User: The surface at issue is a patch of neighboring strands on LptE, from Candidatus Pelagibacterales. It is crowded with charge, glutamates and lysines side by side, with a few greasy and aromatic side chains between them. LptE is an outer-membrane lipoprotein that helps deliver lipopolysaccharide to the cell surface. The binder is a nanobody, and both chains are numbered straight through from their first residue.
Target sequence: MKNKFFLFFLSLLFLSNCGYKPIYSTKNLNFTIENIEKSNTSLNNKFEKSINSLKNTENDKKINIKIESEKKIKIKSKDSKGNALVFEIEIYLKFTSPNIDNKREKLFLRKITFNNSDDKFKLKQYENELEDILINEIVEDLISYLSSI
Starting nanobody: QVQLVESGGGLVQPGGSLRLSCAASGFRLSWFTLGWFRQDPGKEREFVAALKWSDGSTAYADSVKGRFTISRDNAKNTLYLQMNNPKPEDTAVYYCARADTNDGVYSASGYDYWGQGTQVTVSS

The two are predicted to dock like this:
Amino acid sequence: MKNKFFLFFLSLLFLSNCGYKPIYSTKNLNFTIENIEKSNTSLNNKFEKSINSLKNTENDKKINIKIESEKKIKIKSKDSKGNALVFEIEIYLKFTSPNIDNKREKLFLRKITFNNSDDKFKLKQYENELEDILINEIVEDLISYLSSI
Amino acid sequence: QVQLVESGGGLVQPGGSLRLSCAASGFRLSWFTLGWFRQDPGKEREFVAALKWSDGSTAYADSVKGRFTISRDNAKNTLYLQMNNPKPEDTAVYYCARADTNDGVYSASGYDYWGQGTQVTVSS
């Protein structure tokens, strides 16, 4: 329910140019992410790109972060013949702040289900779109967390 | 594949001791909090204890503080629950579980993977 509702909701946001600003807009933040420590993986690079909209402000508070990420896909359900029917993507982001006085760490997780399809090209494209949605949701969670500390 | 396998359950007398084990595999333990829950037939699962793997910090239900100790062995990827001075009301199936970090660690809804459980029976 929650994951399926969220997928539908994010699809609507992708299709519209309404006046609502995302929470991670850099114009309203009280901090600037100065450096992102990460290994050079495709997933980490996508996270960095999504976060980079936050690096161009000249806010007084500058922070450095370290990220690690992981994606898992599993079969959520099967039909009566044992064929995969529903998949689930899980994306994890481990945040660490190496700042001197207060080491902080937090794990962010988002997941979503999607139906199997005979059209494997469209299925892979859809999987990639869901991955991007989950990455952006996790970045919103990260920004909300960073704003609260 | 995430796996959590409990062992060490059985019959124990009041005032004795018992140690439960949970062998964990298929995920980066240092990213997660693991917990113990317990359940009587027909009731909801009840929080017992949790341990954040990265730094060893712990939380306990009030009903077990001072009697139960949660711990880990990094080399064996194993979570433990040491049950000292058990009481008849501690009789339950005990479950090892992994927190999903989006919810608090005190509620079963905050956990996304569960073991099969191990029965602990405290004789009266």
């Amino acid at each position: 329910m929650k994951n399926k509702f969220f997928l539908f909701f994010l699809s609507l946001l992708f299709l519209s140019n309404c006046g609502y600003k995302p929470i991670y807009s850099t114009k309203n933040l009280n901090f600037t992410i100065e450096n992102i420590e990460k290994s050079n993986t495709s997933l980490n690079n996508k996270f960095e790109k999504s976060i980079n909209s936050l690096k161009n402000t000249e806010n007084d508070k500058k922070i450095n972060i370290k990220i690690e990420s992981e994606k898992k896909i599993k079969i959520k359900s099967k039909d009566s013949k044992g064929n995969a029917l529903v998949f689930e993507i899980e994306i994890y982001l481990k945040f660490t702040s190496p700042n001197i006085d207060n080491k902080r760490e937090k794990l962010f997780l988002r997941k979503i289900t999607f139906n199997n399809s005979d059209d494997k090209f469209k299925l892979k494209q859809y999987e990639n779109e869901l991955e991007d949605i989950l990455i952006n949701e996790i970045v919103e969670d990260l920004i909300s967390y960073l704003s609260s500390i | 594949q995430v796996q959590l396998v409990e062992s060490g359950g059985g019959l124990v007398q009041p005032g004795g001791s018992l140690r439960l084990s949970c062998a964990a595999s298929g995920f980066r333990l240092s990213w997660f909090t693991l917990g113990w829950f317990r359940q009587d037939p027909g009731k909801e699962r009840e929080f017992v204890a949790a341990l954040k793997w990265s730094d060893g910090s712990t939380a306990y239900a009030d009903s077990v503080k001072g009697r139960f100790t949660i711990s880990r062995d990094n080399a064996k990827n194993t979570l433990y629950l040491q049950m000292n001075n058990p009481k008849p009301e501690d009789t339950a199936v005990y479950y090892c579980a992994r927190a999903d970090t989006n919810d608090g660690v005190y509620s079963a809804s905050g956990y996304d993977y569960w073991g099969q459980g191990t029965q602990v029976t405290v004789s009266s």
How does the starting design sit on that patch?

Expert: Every verdict on binding here comes from a score computed on a predicted interface, and the structures are computed too; nothing is measured. In the starting model, CDR1 does much of the work. The binder's Trp31 lies over the target's Glu68, Ser69, Glu70, Tyr92, Lys94 and Leu107, Phe32 covers Tyr92 and Leu107, and Arg28 forms salt bridges with Glu68 and Glu70. In CDR2, Lys52 rests against the target's Glu105, and Ser54 hydrogen-bonds to it. In CDR3, Tyr113 hydrogen-bonds to the target's Lys74 and Glu90.

User: The first round makes one edit near the end of CDR3: Asp112 to Trp. How does it fare?

Expert: It is favored by the calculation, and the edit is carried forward. Asp112 makes only slight contact with the target's Leu109 and Lys111. Trp112 lies against both and reaches Glu90 as well. A likely reason is size: a broad aromatic ring can cover Leu109 and the carbon chain of Lys111 in a way a short, charged aspartate cannot.

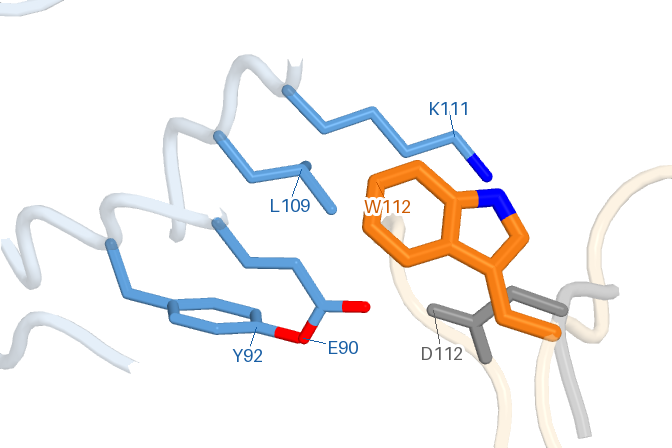
Asp112 to Trp, old side chain gray and new one orange, beside the target's Glu90, Tyr92, Leu109 and Lys111 in blue. Dashes in these pictures mark polar contacts in a single prediction; a bond that most other predictions lack is treated as absent in the text.

User: Now three CDR3 edits together on that lead: Asn102 to Ile, Gly104 to Pro and Gly110 to Glu. What is the verdict?

Expert: Together they are expected to help, and all three join the current lead. Asn102 only grazes the target's Glu105, Lys106 and Leu107, whereas Ile102 settles firmly against them and adds Lys94. Positions 104 and 110 have no lasting contact before or after. There are costs: Arg98 loses a hydrogen bond to Tyr92, Asp103 a salt bridge with Lys106, and Trp112 its contact with Glu90. The greasy isoleucine probably suits Leu107 better than polar asparagine does, but the round doesn't separate the three edits.

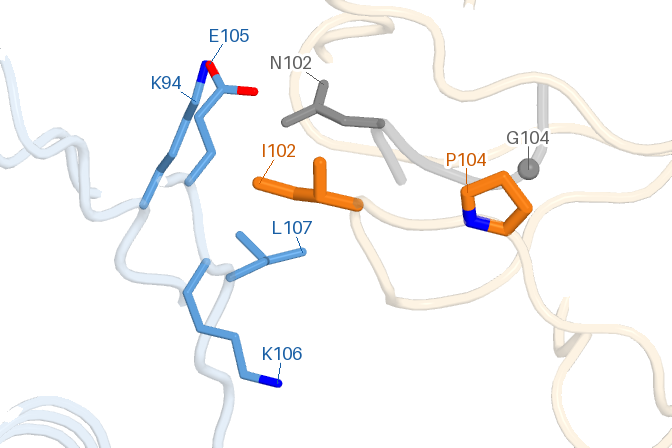
Asn102 to Ile and Gly104 to Pro, with the target's Lys94, Glu105, Lys106 and Leu107.

User: What about Ser54 to Gly, in CDR2?

Expert: The calculation sees almost no difference, so the current lead stands. Ser54 hydrogen-bonds to the target's Glu105; Gly54 has no side chain to do so and makes no steady contact. That one hydrogen bond therefore seems to add little, perhaps because Lys52 also engages Glu105.

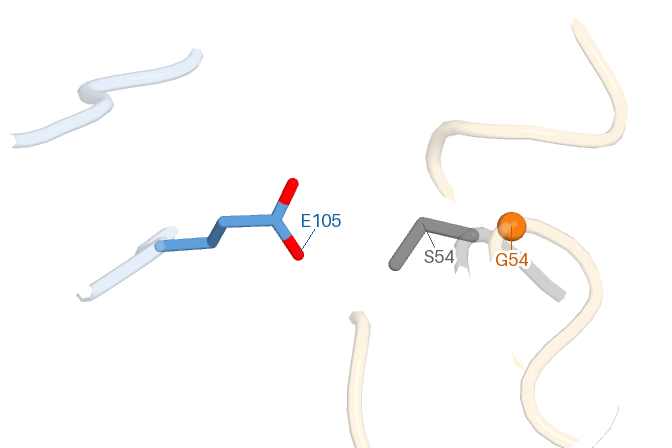
Ser54 to Gly, near the target's Glu105.

User: The next round pairs two CDR3 edits, Arg98 to Asn and Ser109 to Lys. Where does it land?

Expert: The pair is strongly disfavored by the calculation and is dropped. In the current lead, Arg98 lightly touches the target's Tyr92, and Ser109 has no steady partner. With both edits, the model no longer places the nanobody reliably, so there are no new contacts to interpret. Losing arginine's long, charged side chain may matter, or an added lysine may sit badly near a lysine-rich surface; this round cannot say which.

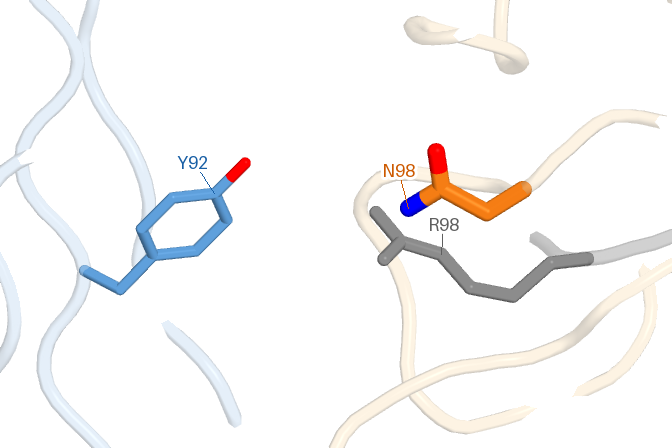
Arg98 to Asn, beside the target's Tyr92.

User: Then Ser109 to Asp, on its own?

Expert: It comes out about even, and the lead keeps its serine. Neither Ser109 nor Asp109 holds a steady contact with the target, which probably explains why a new negative charge here changes so little.

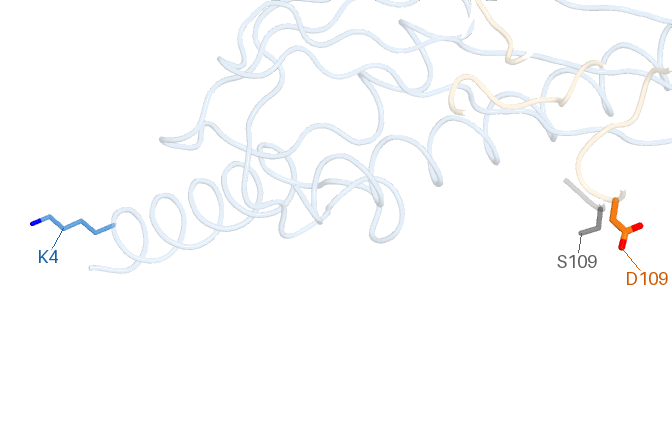
Ser109 to Asp, with the target's Lys4.

User: Consider three edits at once: Phe27 to Lys and Trp31 to Lys in CDR1, and Trp112 to Val in CDR3.

Expert: The calculation turns heavily against this set, and the lead is unchanged. Before the edits, Trp31 spreads over the target's Glu68, Ser69, Glu70, Tyr92, Lys94 and Leu107, Phe27 brushes Lys72, and Trp112 has no steady contact in this lead. Afterwards no dependable arrangement of the two chains emerges. All three edits remove an aromatic ring, and the two lysines add positive charge close to the target's own lysines. That is a plausible cause, though the blame can't be divided.

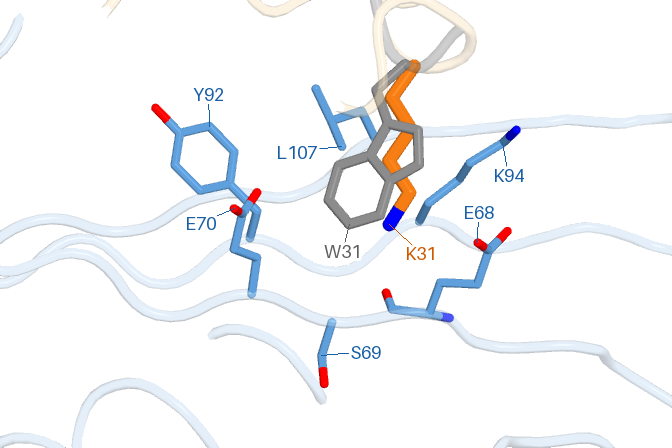
Trp31 to Lys, laid onto the earlier design's pose, with the target's Glu68, Ser69, Glu70, Tyr92, Lys94 and Leu107.

User: And Ser30 to Tyr, a single edit in CDR1?

Expert: This one is expected to hurt badly, so Ser30 stays. The serine sits lightly beside the target's Lys94, next door to Trp31. With tyrosine, the predicted complex loses its definition. The likeliest explanation is bulk: a large ring may not fit where a small residue lets the loop lie close.

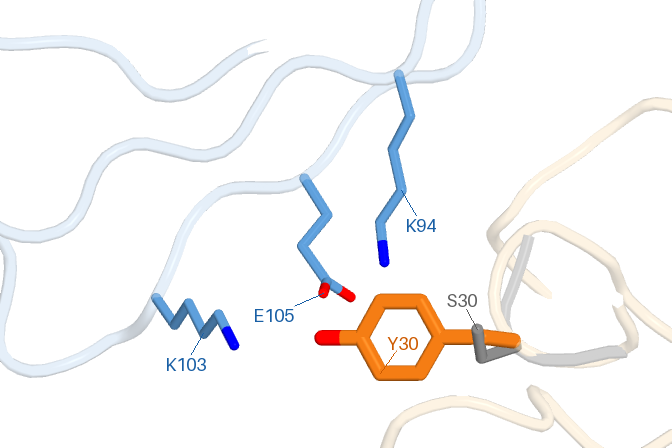
Ser30 to Tyr, laid onto the earlier design's pose, with the target's Lys94, Lys103 and Glu105.

User: Next, Phe27 to Leu, also alone.

Expert: It is disfavored, though not drastically, and Phe27 remains. Phe27 has a light contact with the target's Lys72, which Leu27 lacks. Elsewhere, Tyr113 gains a hydrogen bond to Glu90, but Arg98 now sits near the like-charged Lys72, and Ser54 loses its hydrogen bond to Glu105. Leucine is greasy too, so what is missing is probably the larger, aromatic ring.

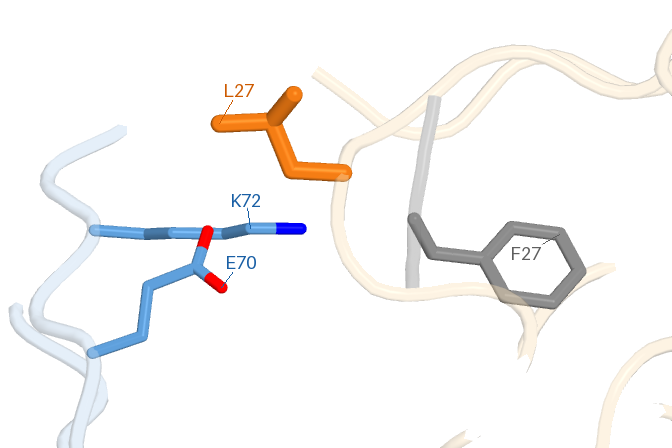
Phe27 to Leu, with the target's Glu70 and Lys72.

User: A round across all three CDRs: Phe32 to Ile, Ser54 to His and Ile102 to Trp.

Expert: The prediction is far worse than for the current lead, and none of the three is kept. Phe32 covers the target's Tyr92 and Leu107, Ser54 hydrogen-bonds to Glu105, and Ile102 nestles against Lys94, Glu105, Lys106 and Leu107. The edited version yields no binding arrangement that can be trusted. Shrinking one greasy contact while enlarging another may upset the fit, but the edits are not tested singly.

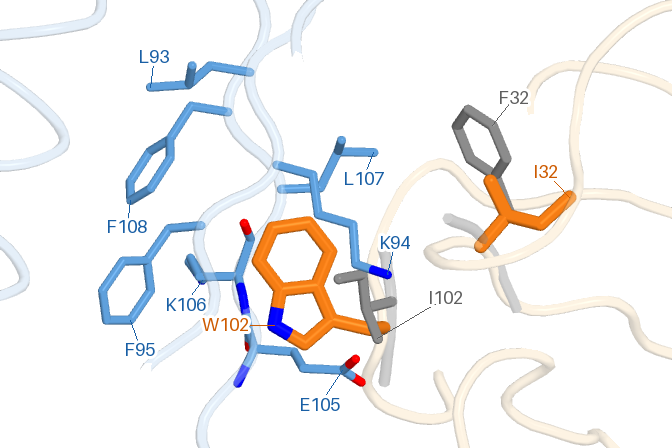
Phe32 to Ile and Ile102 to Trp, laid onto the earlier design's pose, with target residues including Lys94, Glu105, Lys106 and Leu107.

User: How about Trp31 to Tyr, Lys52 to Asn and Ser54 to Tyr together?

Expert: Again a large predicted loss, and the lead holds. Trp31 gives up its wide cover for a smaller ring, and Lys52 gives up the charge that forms a salt bridge with the target's Glu105. Ser54, which hydrogen-bonds to the same glutamate, becomes bulky. No credible pose comes back. Any of these changes could contribute, and the round doesn't rank them.

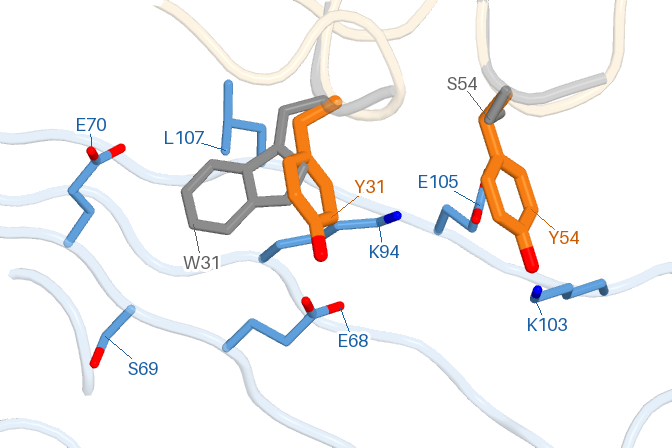
Trp31 to Tyr and Ser54 to Tyr, laid onto the earlier design's pose, with target residues including Glu68, Glu70, Lys94, Glu105 and Leu107.

User: Back to CDR3, with Ile102 to Phe, Ser109 to Tyr and Glu110 to Trp.

Expert: This trio is strongly disfavored by the calculation, so nothing changes in the lead. Only Ile102 has steady contacts to lose, those with the target's Lys94, Glu105, Lys106 and Leu107. The model can't settle on a position for the edited nanobody. Three added rings may be too much bulk for the loop, though which one matters is unknown.

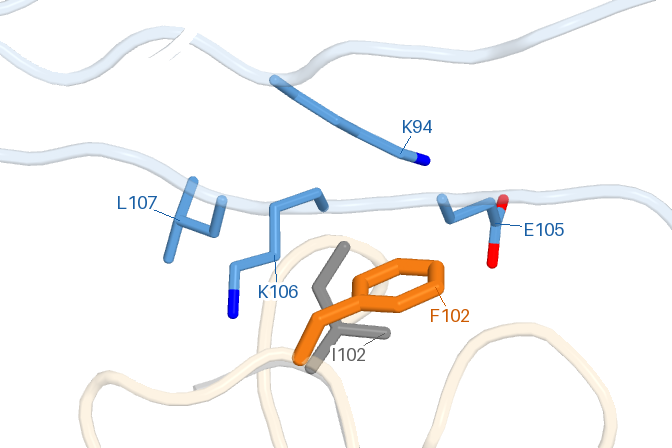
Ile102 to Phe, laid onto the earlier design's pose, with the target's Lys94, Glu105, Lys106 and Leu107.

User: What happens with Trp31 to Arg plus Ser54 to Asn?

Expert: The pair is expected to hurt severely and is set aside. Trp31 again loses its broad contact, this time to a charged, flexible chain, and the predicted interface falls apart. Arginine could in principle pair with the target's Glu68 or Glu70, but it lacks the wide aromatic face, which is the likelier problem. Asn54 is not isolated from it.

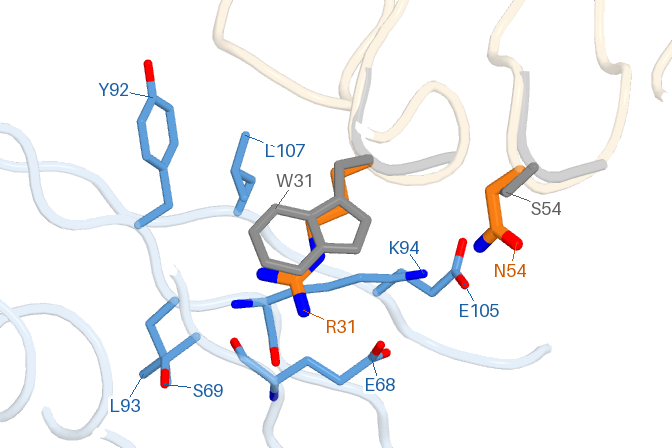
Trp31 to Arg and Ser54 to Asn, laid onto the earlier design's pose, with target residues including Glu68, Ser69, Tyr92, Lys94, Glu105 and Leu107.

User: Ser109 to Gly?

Expert: Essentially neutral, and the lead keeps Ser109. Neither residue has a lasting contact with the target, so there is probably little here to gain or lose.

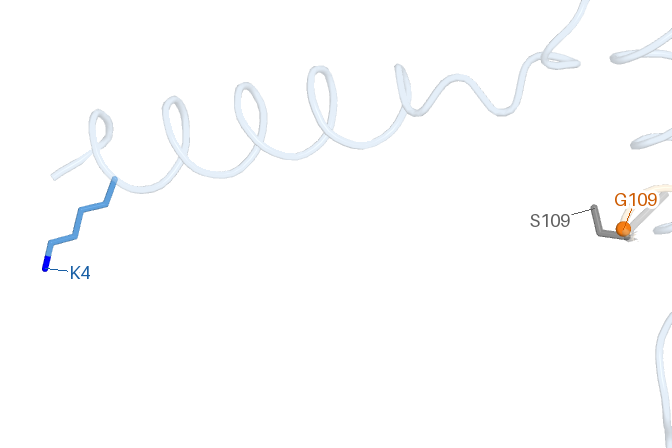
Ser109 to Gly, with the target's Lys4.

User: Now Lys52 to Phe, a single edit in CDR2.

Expert: The calculation rates it far below the current lead, and Lys52 stays. The lysine forms a salt bridge with the target's Glu105. Phenylalanine has no charge to offer, which is the likely reason the complex can no longer be placed with any assurance.

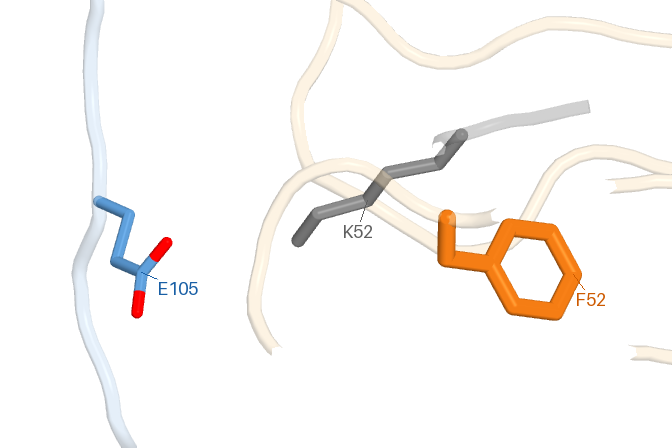
Lys52 to Phe, beside the target's Glu105.

User: Next come Gly26 to Glu, at the start of CDR1, and Tyr111 to His, in CDR3.

Expert: Together they are disfavored, and neither is adopted. Gly26 offers a backbone hydrogen bond to the target's Lys72; Glu26 replaces it with a salt bridge. Position 111 touches nothing steadily in either form, and Tyr113 gains a hydrogen bond to Lys111. On paper these contacts look like an improvement, so they don't explain the result.

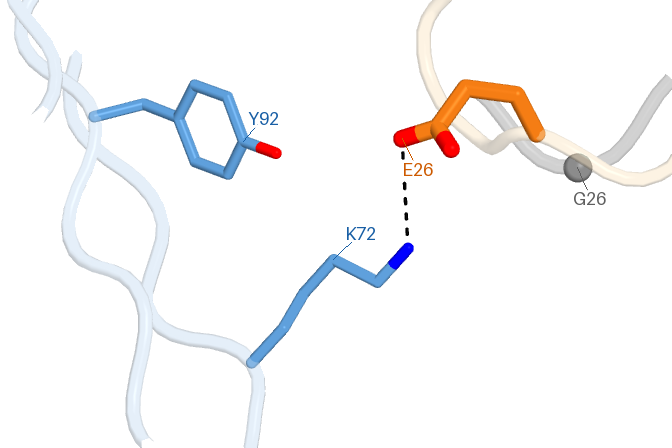
Gly26 to Glu, with the target's Lys72 and Tyr92.

User: And Gly26 to Thr with Asp100 to Asn?

Expert: This pair is strongly favored by the calculation, and both edits enter the lead. Thr26 loses the backbone hydrogen bond to the target's Lys72. Asn100 keeps its contact with Leu109 but gives up a salt bridge with Lys111, and Ser54 loses its hydrogen bond to Glu105. In return, Phe27 now lies against Glu70, Lys72 and Tyr92. That fuller aromatic contact may outweigh the lost polar ones, but the two edits are not separated.

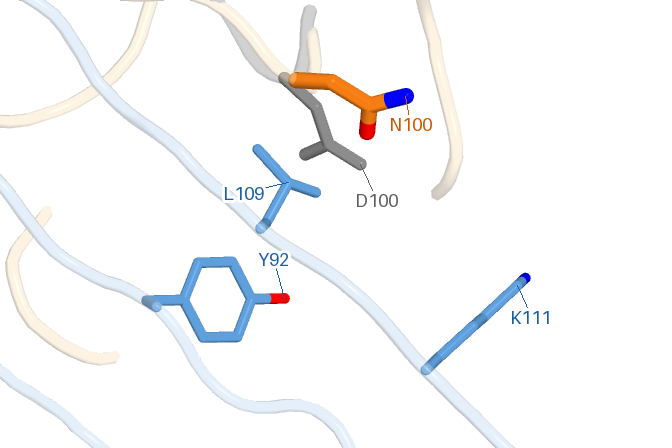
Asp100 to Asn, with the target's Tyr92, Leu109 and Lys111.

User: Where does that leave the design?

Expert: That lead is the best of the whole series, predicted to be far better than the start, with a confidently modelled interface. It carries Gly26 to Thr, Asp100 to Asn, Asn102 to Ile, Gly104 to Pro, Gly110 to Glu and Asp112 to Trp.
Final nanobody: QVQLVESGGGLVQPGGSLRLSCAASTFRLSWFTLGWFRQDPGKEREFVAALKWSDGSTAYADSVKGRFTISRDNAKNTLYLQMNNPKPEDTAVYYCARANTIDPVYSASEYWYWGQGTQVTVSS

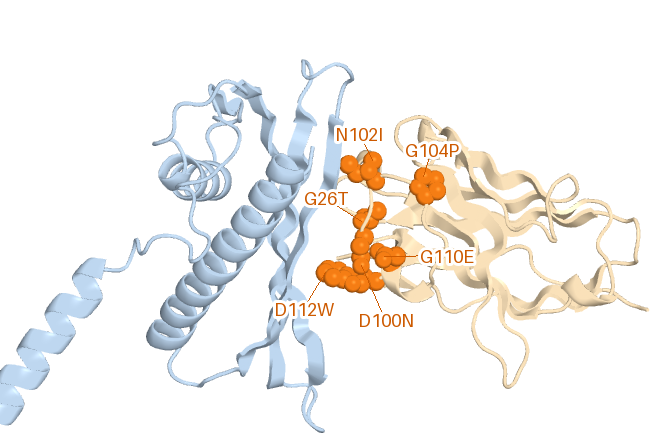
The whole final complex, target pale blue and nanobody pale orange, with the side chains that differ from the start as orange spheres.

User: So what does this target want from a binder?

Expert: The predictions favor aromatic cover in CDR1, framed by well-placed positive charge. Position 31 appears to want tryptophan: lysine, tyrosine and arginine all appear in sharply worse rounds, though always with other edits. Position 27 favors phenylalanine, since leucine alone is worse. Phe32 covers the target's Tyr92 and Leu107, but its only replacement is tested in company.

For charge, Lys52 should stay positive to meet the target's Glu105; phenylalanine alone there is very costly. Arg28 pairs with Glu68 and Glu70 in the final model, but is never varied. Arg98 hydrogen-bonds to Tyr92 there, and the case for keeping it rests on one paired round.

In CDR3, a large aromatic at 112 is favored over aspartate. A compact, greasy isoleucine at 102 looks suitable, while the larger rings tried there come only in poor combinations. Thr26 and Asn100 are favored as a pair.

As for what to avoid, the clearest case is bulk at position 30, where tyrosine alone is expected to hurt badly. Extra polar contacts are no guarantee either: Ser54 can become glycine at almost no predicted cost, and the salt bridge from Glu26 comes in a disfavored round. Position 109 tolerates aspartate or glycine, so it offers little leverage.